# Fitting an antibody to a bacterial plasmid stabilization protein

How does an antibody cover a greasy patch that is ringed with charges? That is the problem posed by this site on a bacterial plasmid stabilization system protein. Its strands and helices present phenylalanine, leucine and methionine beside glutamate, lysine and arginine, and burying a charge without a partner is usually costly.

The target sequence: MFLKFSPQSALDLEEIGDYIARENPLRAISFLEELEKHCQKITETPEAFPLRKDFAHNLRMAVHGNYLIFFSVEFDMLRIERILHGARKIGELL

The starting antibody Fv: VH: QVQLVQSGAEVKKPGASVKVSCKASGYTLTDYYLNWVRQAPGQGLEWMGEIYPLANSAYYDEKFQGRVTMTRDTSISTAYMELSRLRSDDTAVYYCARAQNRWWTNFGYWGQGTTVTVSS VL: DIQMTQSPSFLSASVGDRVTITCRASQSVYNNVAWYQQKPEKAPKRLIYKASTLDSGVPSRFSGSGSGTEFTLTISSLQPEDFATYYCQQYGDSSYTFGQGTKLEIK

Structure prediction before any mutation:
Amino acid sequence: MFLKFSPQSALDLEEIGDYIARENPLRAISFLEELEKHCQKITETPEAFPLRKDFAHNLRMAVHGNYLIFFSVEFDMLRIERILHGARKIGELL
Amino acid sequence: QVQLVQSGAEVKKPGASVKVSCKASGYTLTDYYLNWVRQAPGQGLEWMGEIYPLANSAYYDEKFQGRVTMTRDTSISTAYMELSRLRSDDTAVYYCARAQNRWWTNFGYWGQGTTVTVSS
Amino acid sequence: DIQMTQSPSFLSASVGDRVTITCRASQSVYNNVAWYQQKPEKAPKRLIYKASTLDSGVPSRFSGSGSGTEFTLTISSLQPEDFATYYCQQYGDSSYTFGQGTKLEIK
């Protein structure tokens, strides 16, 4: 299954990296690598992640520490739509 | 320095296949999406598809679906684009291009191009 | 696919002129537009990304603006080395489409 990052999720990743890098630049790099590897693992069994119809049609969610990975599946593509810190007002950001 | 070095020019007959290589240096091939873009003589740029080298998976523009295959060999830091059942209107310069960032798909780095001529 | 319509297709201008090239997307791409310069027999060179962010080493006479569906590339004072073909590109969806190009020639 082809993994793709939406433009908005790419901005989310930059923001996460910049936030962590303020205190720990090496940890920012390793954390972003962890997130990307987790996204790749999701492509193996995307149906194992429940639909979040409370946010949007066809949107699924995975948890990575304090972060939520929102994605959709269309045929042979898994698209990461957003990666958001769980403390934020998720409904307003989606 | 990031460099993308492509294989040399090719002359093919209609119905043949061509395989263009793109050798990456100055970065780890699996860290970035790699794209293939072509340009027919006197024409604009046309995106063909992309490969995610970490997973060796590809996504093709609908126009090329069924005729194009994008692969890579991480041991020699090289990506490949193979176009089959060539036609005269496949005559073009073929570019590999890399995003500036790991997740973005606008093209900050380009190969030098490979001219493919398809003639009877 | 999101279509990118670029205008004009051809532009004749003099050194020192202010030049504006526009690109329209068939649906919103937010700010996910890049601009490329291509000289004959060369690979394209990225000038601008995120609609308005100037790439490293690109002269400040180049600027980009726009969001949603309308985007512009501006050259504030045209130089001899700026005669080239310019392309916009959207990267806001699963396909990446280029405008058809604007050939900028010396008057």

HC and LC mark the antibody's heavy and light chains, each numbered sequentially. All structures and outcomes here are computed rather than measured, so real binding may differ. Each mutant is compared with the reference, the best design up to that point.

## HC p.Tyr52Leu

Can leucine replace an aromatic ring in CDR-H2? The mutant underperforms badly in silico. HC Tyr52 rests against target Phe2 and Leu3 and hydrogen-bonds to Glu36. Leucine offers neither the ring nor the hydroxyl, which may be why no reliable binding mode emerges.

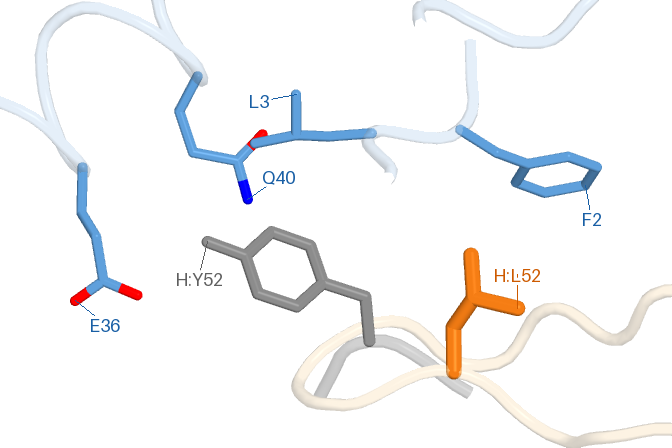
HC p.Tyr52Leu, with the old side chain in gray, the new one in orange, and target Phe2, Leu3, Glu36 and Gln40 in blue. Here and below, any dashes link polar atoms that lie close in one sampled model; the description keeps to bonds found in a majority of the models.

## HC p.Glu50Asp

What does a shorter acid do in the same loop? It is predicted to destabilize the complex severely. HC Glu50 touches target Phe2 and forms a salt bridge with Lys4. Aspartate keeps the charge but may lack the reach, though the mutant's placement is too uncertain to confirm this.

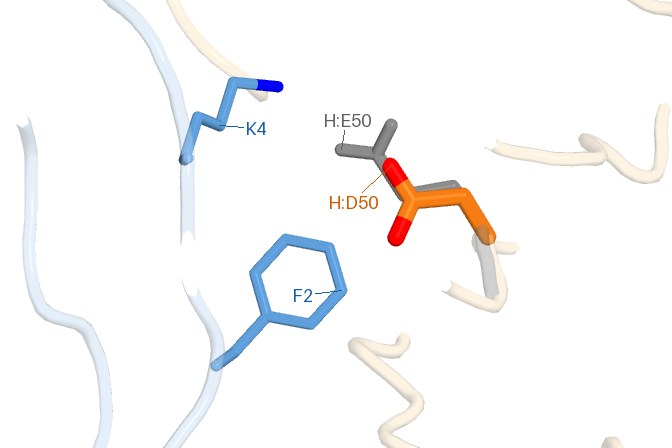
HC p.Glu50Asp overlaid on the reference pose, beside target Phe2 and Lys4.

## HC p.Ser57Met

How does a longer side chain fare at the edge of CDR-H2? Methionine is far inferior by the score. HC Ser57 only grazes target Met1 and Phe2, and the mutant has no dependable pose. Such light contact does not explain so large a drop.

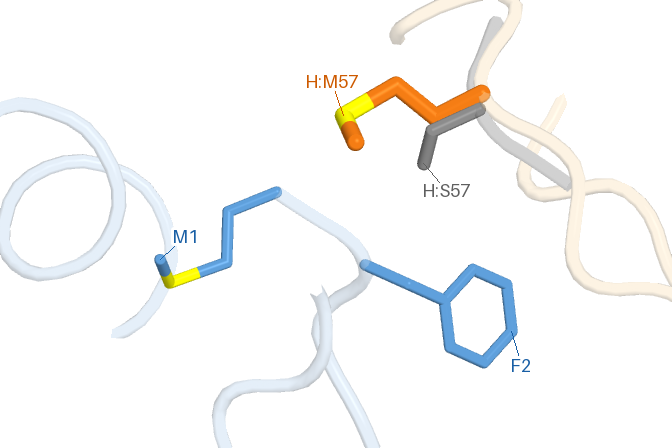
HC p.Ser57Met overlaid on the reference pose, near target Met1 and Phe2.

## HC p.Tyr33Leu

Does leucine suit this CDR-H1 position? It underperforms by a wide margin in silico. HC Tyr33 packs against target Phe2 and Phe5 while hydrogen-bonding to the Leu3 backbone. The mutant cannot be placed with confidence, plausibly because leucine imitates only the greasy part of that role.

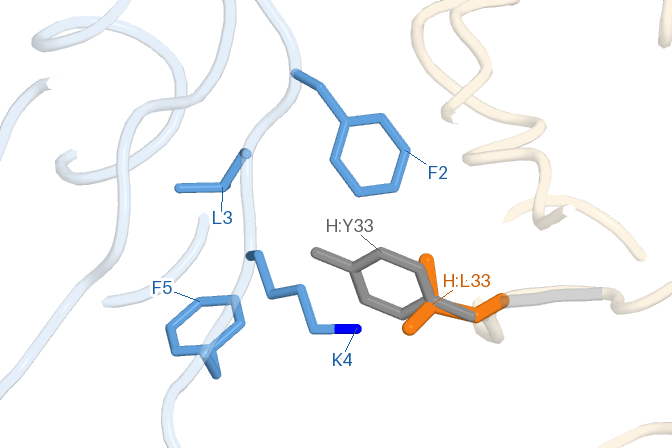
HC p.Tyr33Leu overlaid on the reference pose, with target Phe2, Leu3, Lys4 and Phe5.

## HC p.Arg102His

Can histidine stand in for arginine in CDR-H3? The swap is predicted to destabilize the complex greatly. HC Arg102 forms a salt bridge with target Glu36, whereas the mutant finds no convincing pose. Histidine is shorter and mostly neutral, so it probably cannot maintain the pairing.

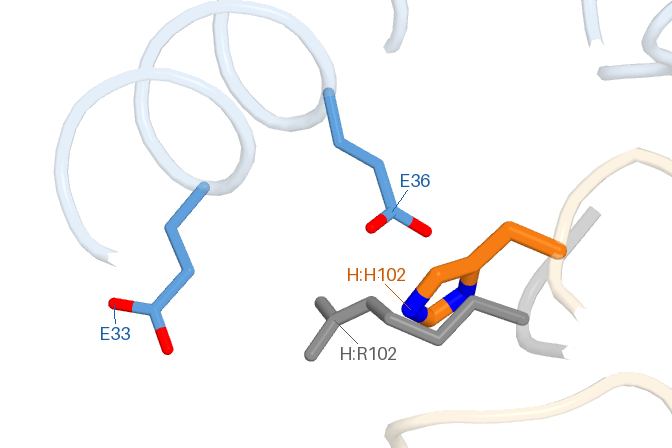
HC p.Arg102His overlaid on the reference pose, near target Glu33 and Glu36.

## HC p.Thr105His

What about histidine further along CDR-H3? This mutant strongly outperforms the start in silico and becomes the reference. HC Thr105 only brushes target Lys4, but histidine hydrogen-bonds to the backbone of target Phe5. Its longer reach seems to suit the polar groups along this strand. Elsewhere, HC Tyr52 gains contact with target Gln40, and the LC Ser94 backbone bonds to target Lys4.

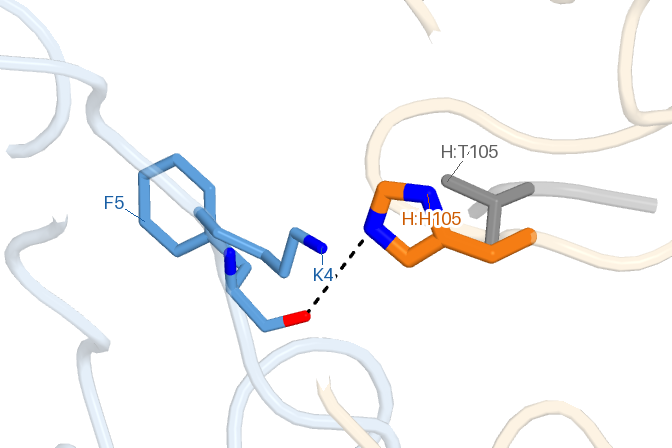
HC p.Thr105His beside target Lys4 and Phe5.

## HC p.Tyr52Glu

How does an acid fare in place of HC Tyr52? It is inferior by the score. Glutamate still touches target Phe2 but gives up Leu3, Gln40 and the hydrogen bond to Glu36, which it may repel. HC Tyr33 also loses target Phe5. New packing of HC Trp103 against target Glu14 and HC His105 against target Lys4 does not compensate.

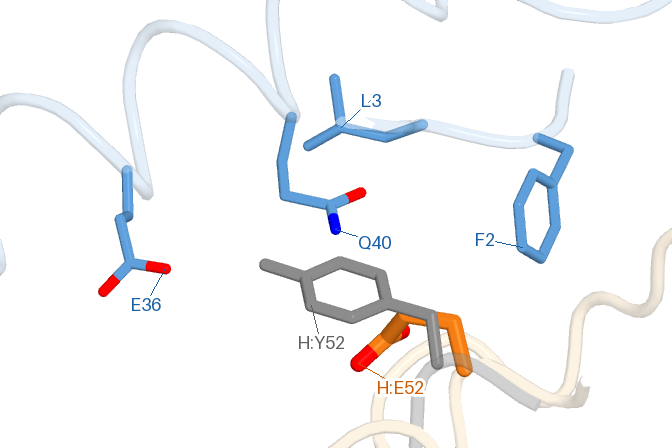
HC p.Tyr52Glu among target Phe2, Leu3, Glu36 and Gln40.

## HC p.Ala58Val + HC p.Asn101Lys

What comes of adding bulk to CDR-H2 and charge to CDR-H3? The pair underperforms in silico. HC Lys101 turns a hydrogen bond with target Glu14 into a salt bridge, while HC position 58 skims target Phe2 either way. HC His105 and the LC Asp93 backbone gain contacts with target Lys4, but HC Tyr52 loses its packing against target Phe2, Leu3 and Gln40. That loss may outweigh the gains, although neither swap can be blamed alone.

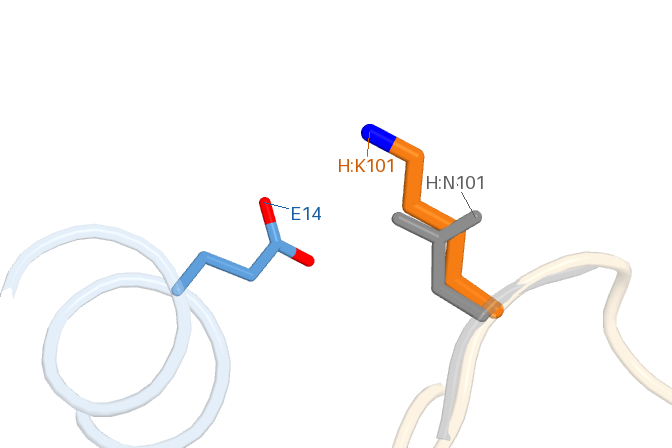
HC p.Asn101Lys beside target Glu14.

## HC p.Tyr33Phe + HC p.Tyr59Trp

Are the aromatic residues interchangeable? This mutant is far inferior by the score. In the reference, HC Tyr33 engages target Phe2, Leu3 and Phe5, and HC Tyr59 in CDR-H2 covers target Phe2 and Met77. The mutant docks differently, with HC Phe33 on target Met61 and Val63, and HC Trp59 on target Phe55, Met61 and Leu68. The missing hydroxyl, the larger ring or both could be responsible.

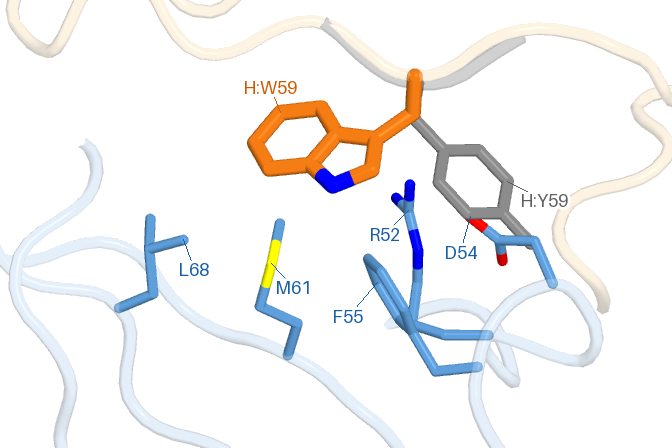
HC p.Tyr59Trp with the old binder overlaid on the new pose, near target Arg52, Asp54, Phe55, Met61 and Leu68.

## HC p.Tyr59Phe

What if HC Tyr59 sheds only its hydroxyl? The swap is predicted to destabilize the complex. The ring still lies against target Phe2 and Met77, while HC Trp103 loses contact with target Glu36. The local contacts offer no clear explanation.

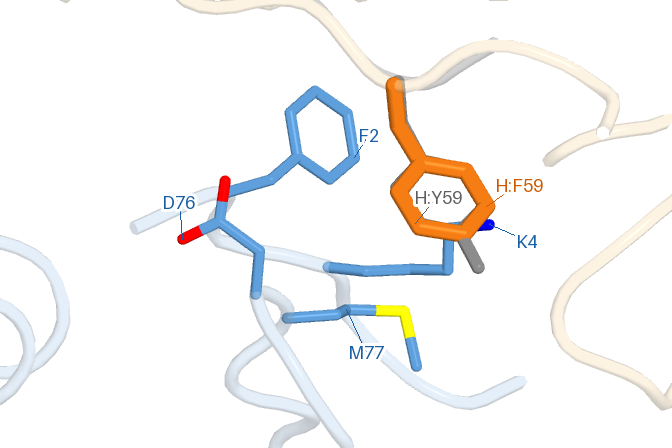
HC p.Tyr59Phe with target Phe2, Lys4, Asp76 and Met77.

## HC p.Tyr33Ala + LC p.Tyr96Trp

What happens when one tyrosine shrinks and another grows? The mutant underperforms heavily in silico. The antibody shifts to another pose, where HC Ala33 has no stable contact to replace those with target Phe2, Leu3 and Phe5. In CDR-L3, LC Tyr96 packs against and hydrogen-bonds to target Lys4, whereas tryptophan lands on target Pro50 and Arg52. The two effects cannot be separated.

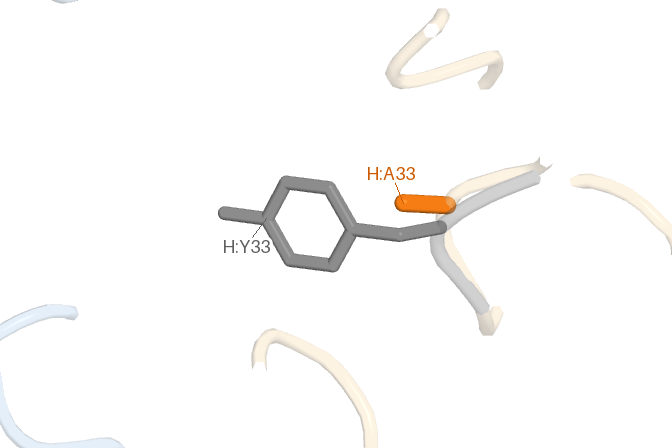
HC p.Tyr33Ala with the old binder overlaid on the new pose and no target residue close enough to draw.

## HC p.Tyr59Glu

Can a charge take the place of this ring? Glutamate is predicted to destabilize the complex sharply. No trustworthy pose remains. HC Tyr59 faces the nonpolar target residues Phe2 and Met77, likely poor company for a carboxylate, which fits the milder penalty for phenylalanine.

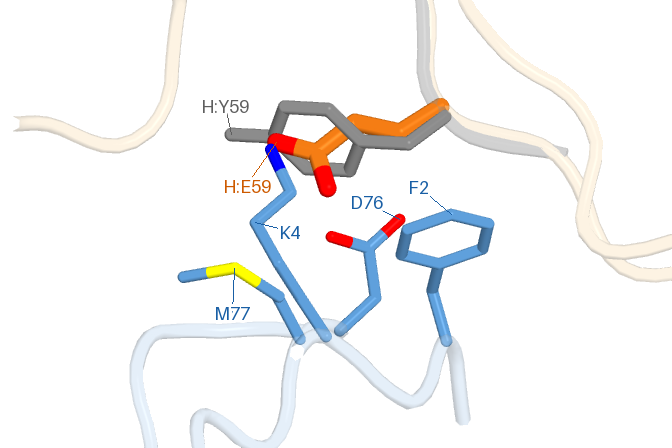
HC p.Tyr59Glu overlaid on the reference pose, with target Phe2, Lys4, Asp76 and Met77.

## HC p.Tyr52Phe

Is the ring alone enough at HC position 52? Phenylalanine is far inferior by the score, and its pose is unresolved. It could in principle cover target Phe2, Leu3 and Gln40, but cannot hydrogen-bond to Glu36. All three replacements forfeit that bond, suggesting that it matters. The contacts do not explain why glutamate suffers least.

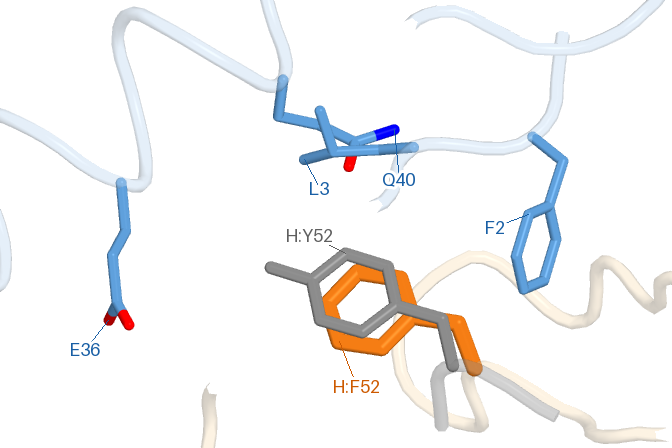
HC p.Tyr52Phe among target Phe2, Leu3, Glu36 and Gln40.

## LC p.Gly92Glu

How does an acid fare in CDR-L3? It is predicted to stabilize the complex, and the mutant becomes the reference. LC Gly92 scarcely reaches target Pro7. Glutamate engages target Arg79 through both a salt bridge and a backbone hydrogen bond, so the gain probably comes from recruiting this positive charge.

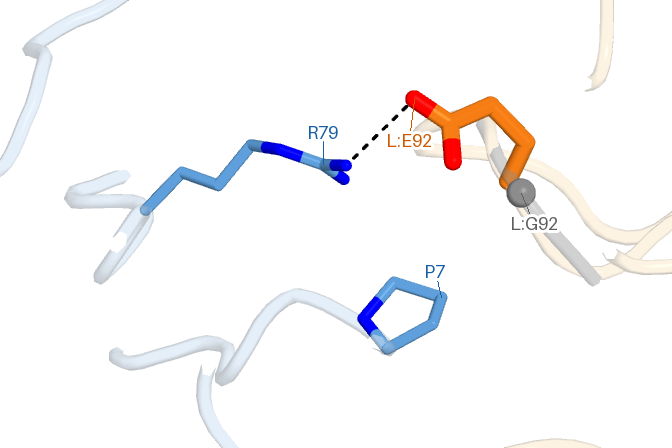
LC p.Gly92Glu with target Pro7 and Arg79.

## LC p.Ser94Glu

What does another acid in that loop do? The mutant is about level by the score, and the reference stays. Serine and glutamate both lean on target Met77, and the added charge finds no salt bridge.

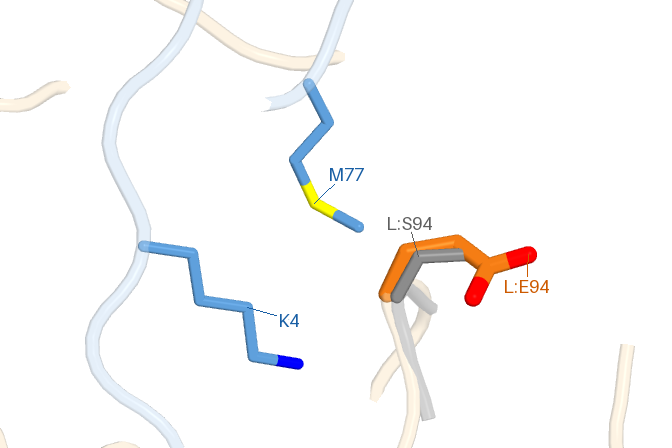
LC p.Ser94Glu with target Lys4 and Met77.

## HC p.Leu54Lys + HC p.Gln100Lys

What do lysines in CDR-H2 and CDR-H3 bring? The pair is superior by the score, and both swaps join the reference. HC Lys54 keeps leucine's packing against target Glu36 and Gln40 and adds a salt bridge to Glu36. HC position 100 makes no persistent target contact before or after. The bridge is a plausible cause, but neither swap is tested alone.

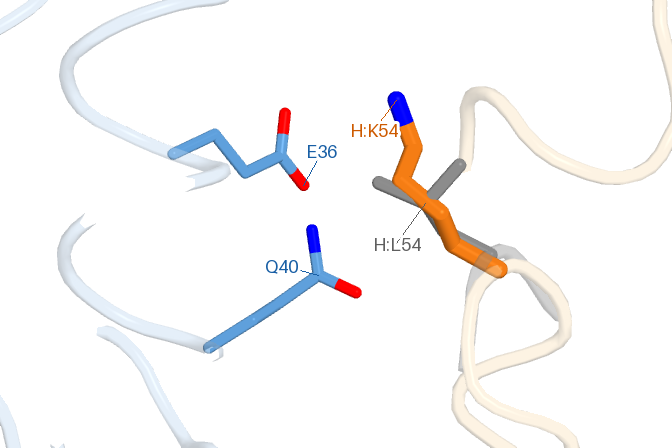
HC p.Leu54Lys beside target Glu36 and Gln40.

## HC p.Asn101Leu + LC p.Asn32Met

Can nonpolar side chains replace asparagines in CDR-H3 and CDR-L1? The mutant underperforms in silico. In this reference HC Asn101 only grazes target Glu14, as does leucine, and LC position 32 sits against target Pro7 either way. These unchanged contacts leave the decline unexplained.

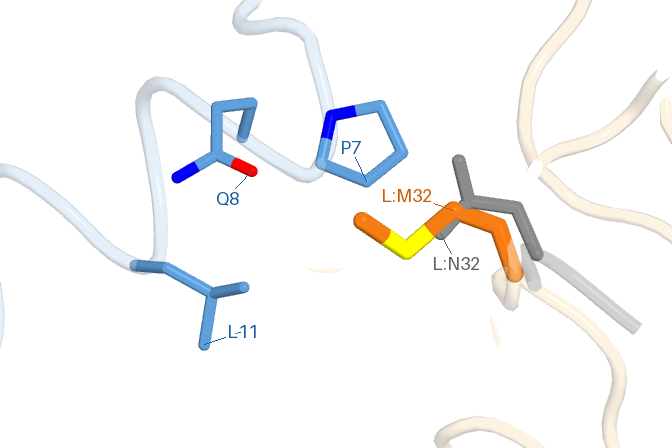
LC p.Asn32Met near target Pro7, Gln8 and Leu11.

## The best design

The best design carries HC p.Leu54Lys + HC p.Gln100Lys + HC p.Thr105His + LC p.Gly92Glu. It far outperforms the start in silico, and its interface is predicted with confidence.

Its sequence: VH: QVQLVQSGAEVKKPGASVKVSCKASGYTLTDYYLNWVRQAPGQGLEWMGEIYPKANSAYYDEKFQGRVTMTRDTSISTAYMELSRLRSDDTAVYYCARAKNRWWHNFGYWGQGTTVTVSS VL: DIQMTQSPSFLSASVGDRVTITCRASQSVYNNVAWYQQKPEKAPKRLIYKASTLDSGVPSRFSGSGSGTEFTLTISSLQPEDFATYYCQQYEDSSYTFGQGTKLEIK

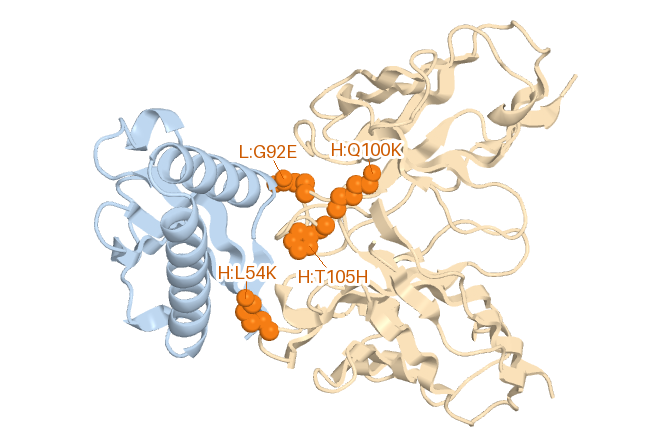
The whole final complex, with the target in pale blue, the binder in pale orange and side chains that differ from the start as orange spheres.

## What this target wants from a binder

The predictions favor aromatic side chains that also carry a polar group. HC Tyr33, Tyr52 and Tyr59 surround target Phe2, with the first two hydrogen-bonding to the target's Leu3 backbone and Glu36, respectively. HC His105 bonds to the target Phe5 backbone, and LC Tyr96 holds target Lys4. HC Trp103 and Trp104 cover the helical patch around target Ala10, though neither is varied here.

Around this core, the predictions favor long charged side chains within reach of a partner: HC Arg102 and Lys54 for target Glu36, and LC Glu92 for target Arg79. Glutamate is also preferred over aspartate at HC position 50, even though its salt bridge to target Lys4 is absent from the final model.

They disfavor replacing those HC tyrosines, even with phenylalanine, shortening HC Arg102 to histidine, or enlarging HC Ser57 to methionine. An unpaired charge brings no predicted benefit at LC position 94, and a new salt bridge may not pay off when aromatic packing is lost along with it.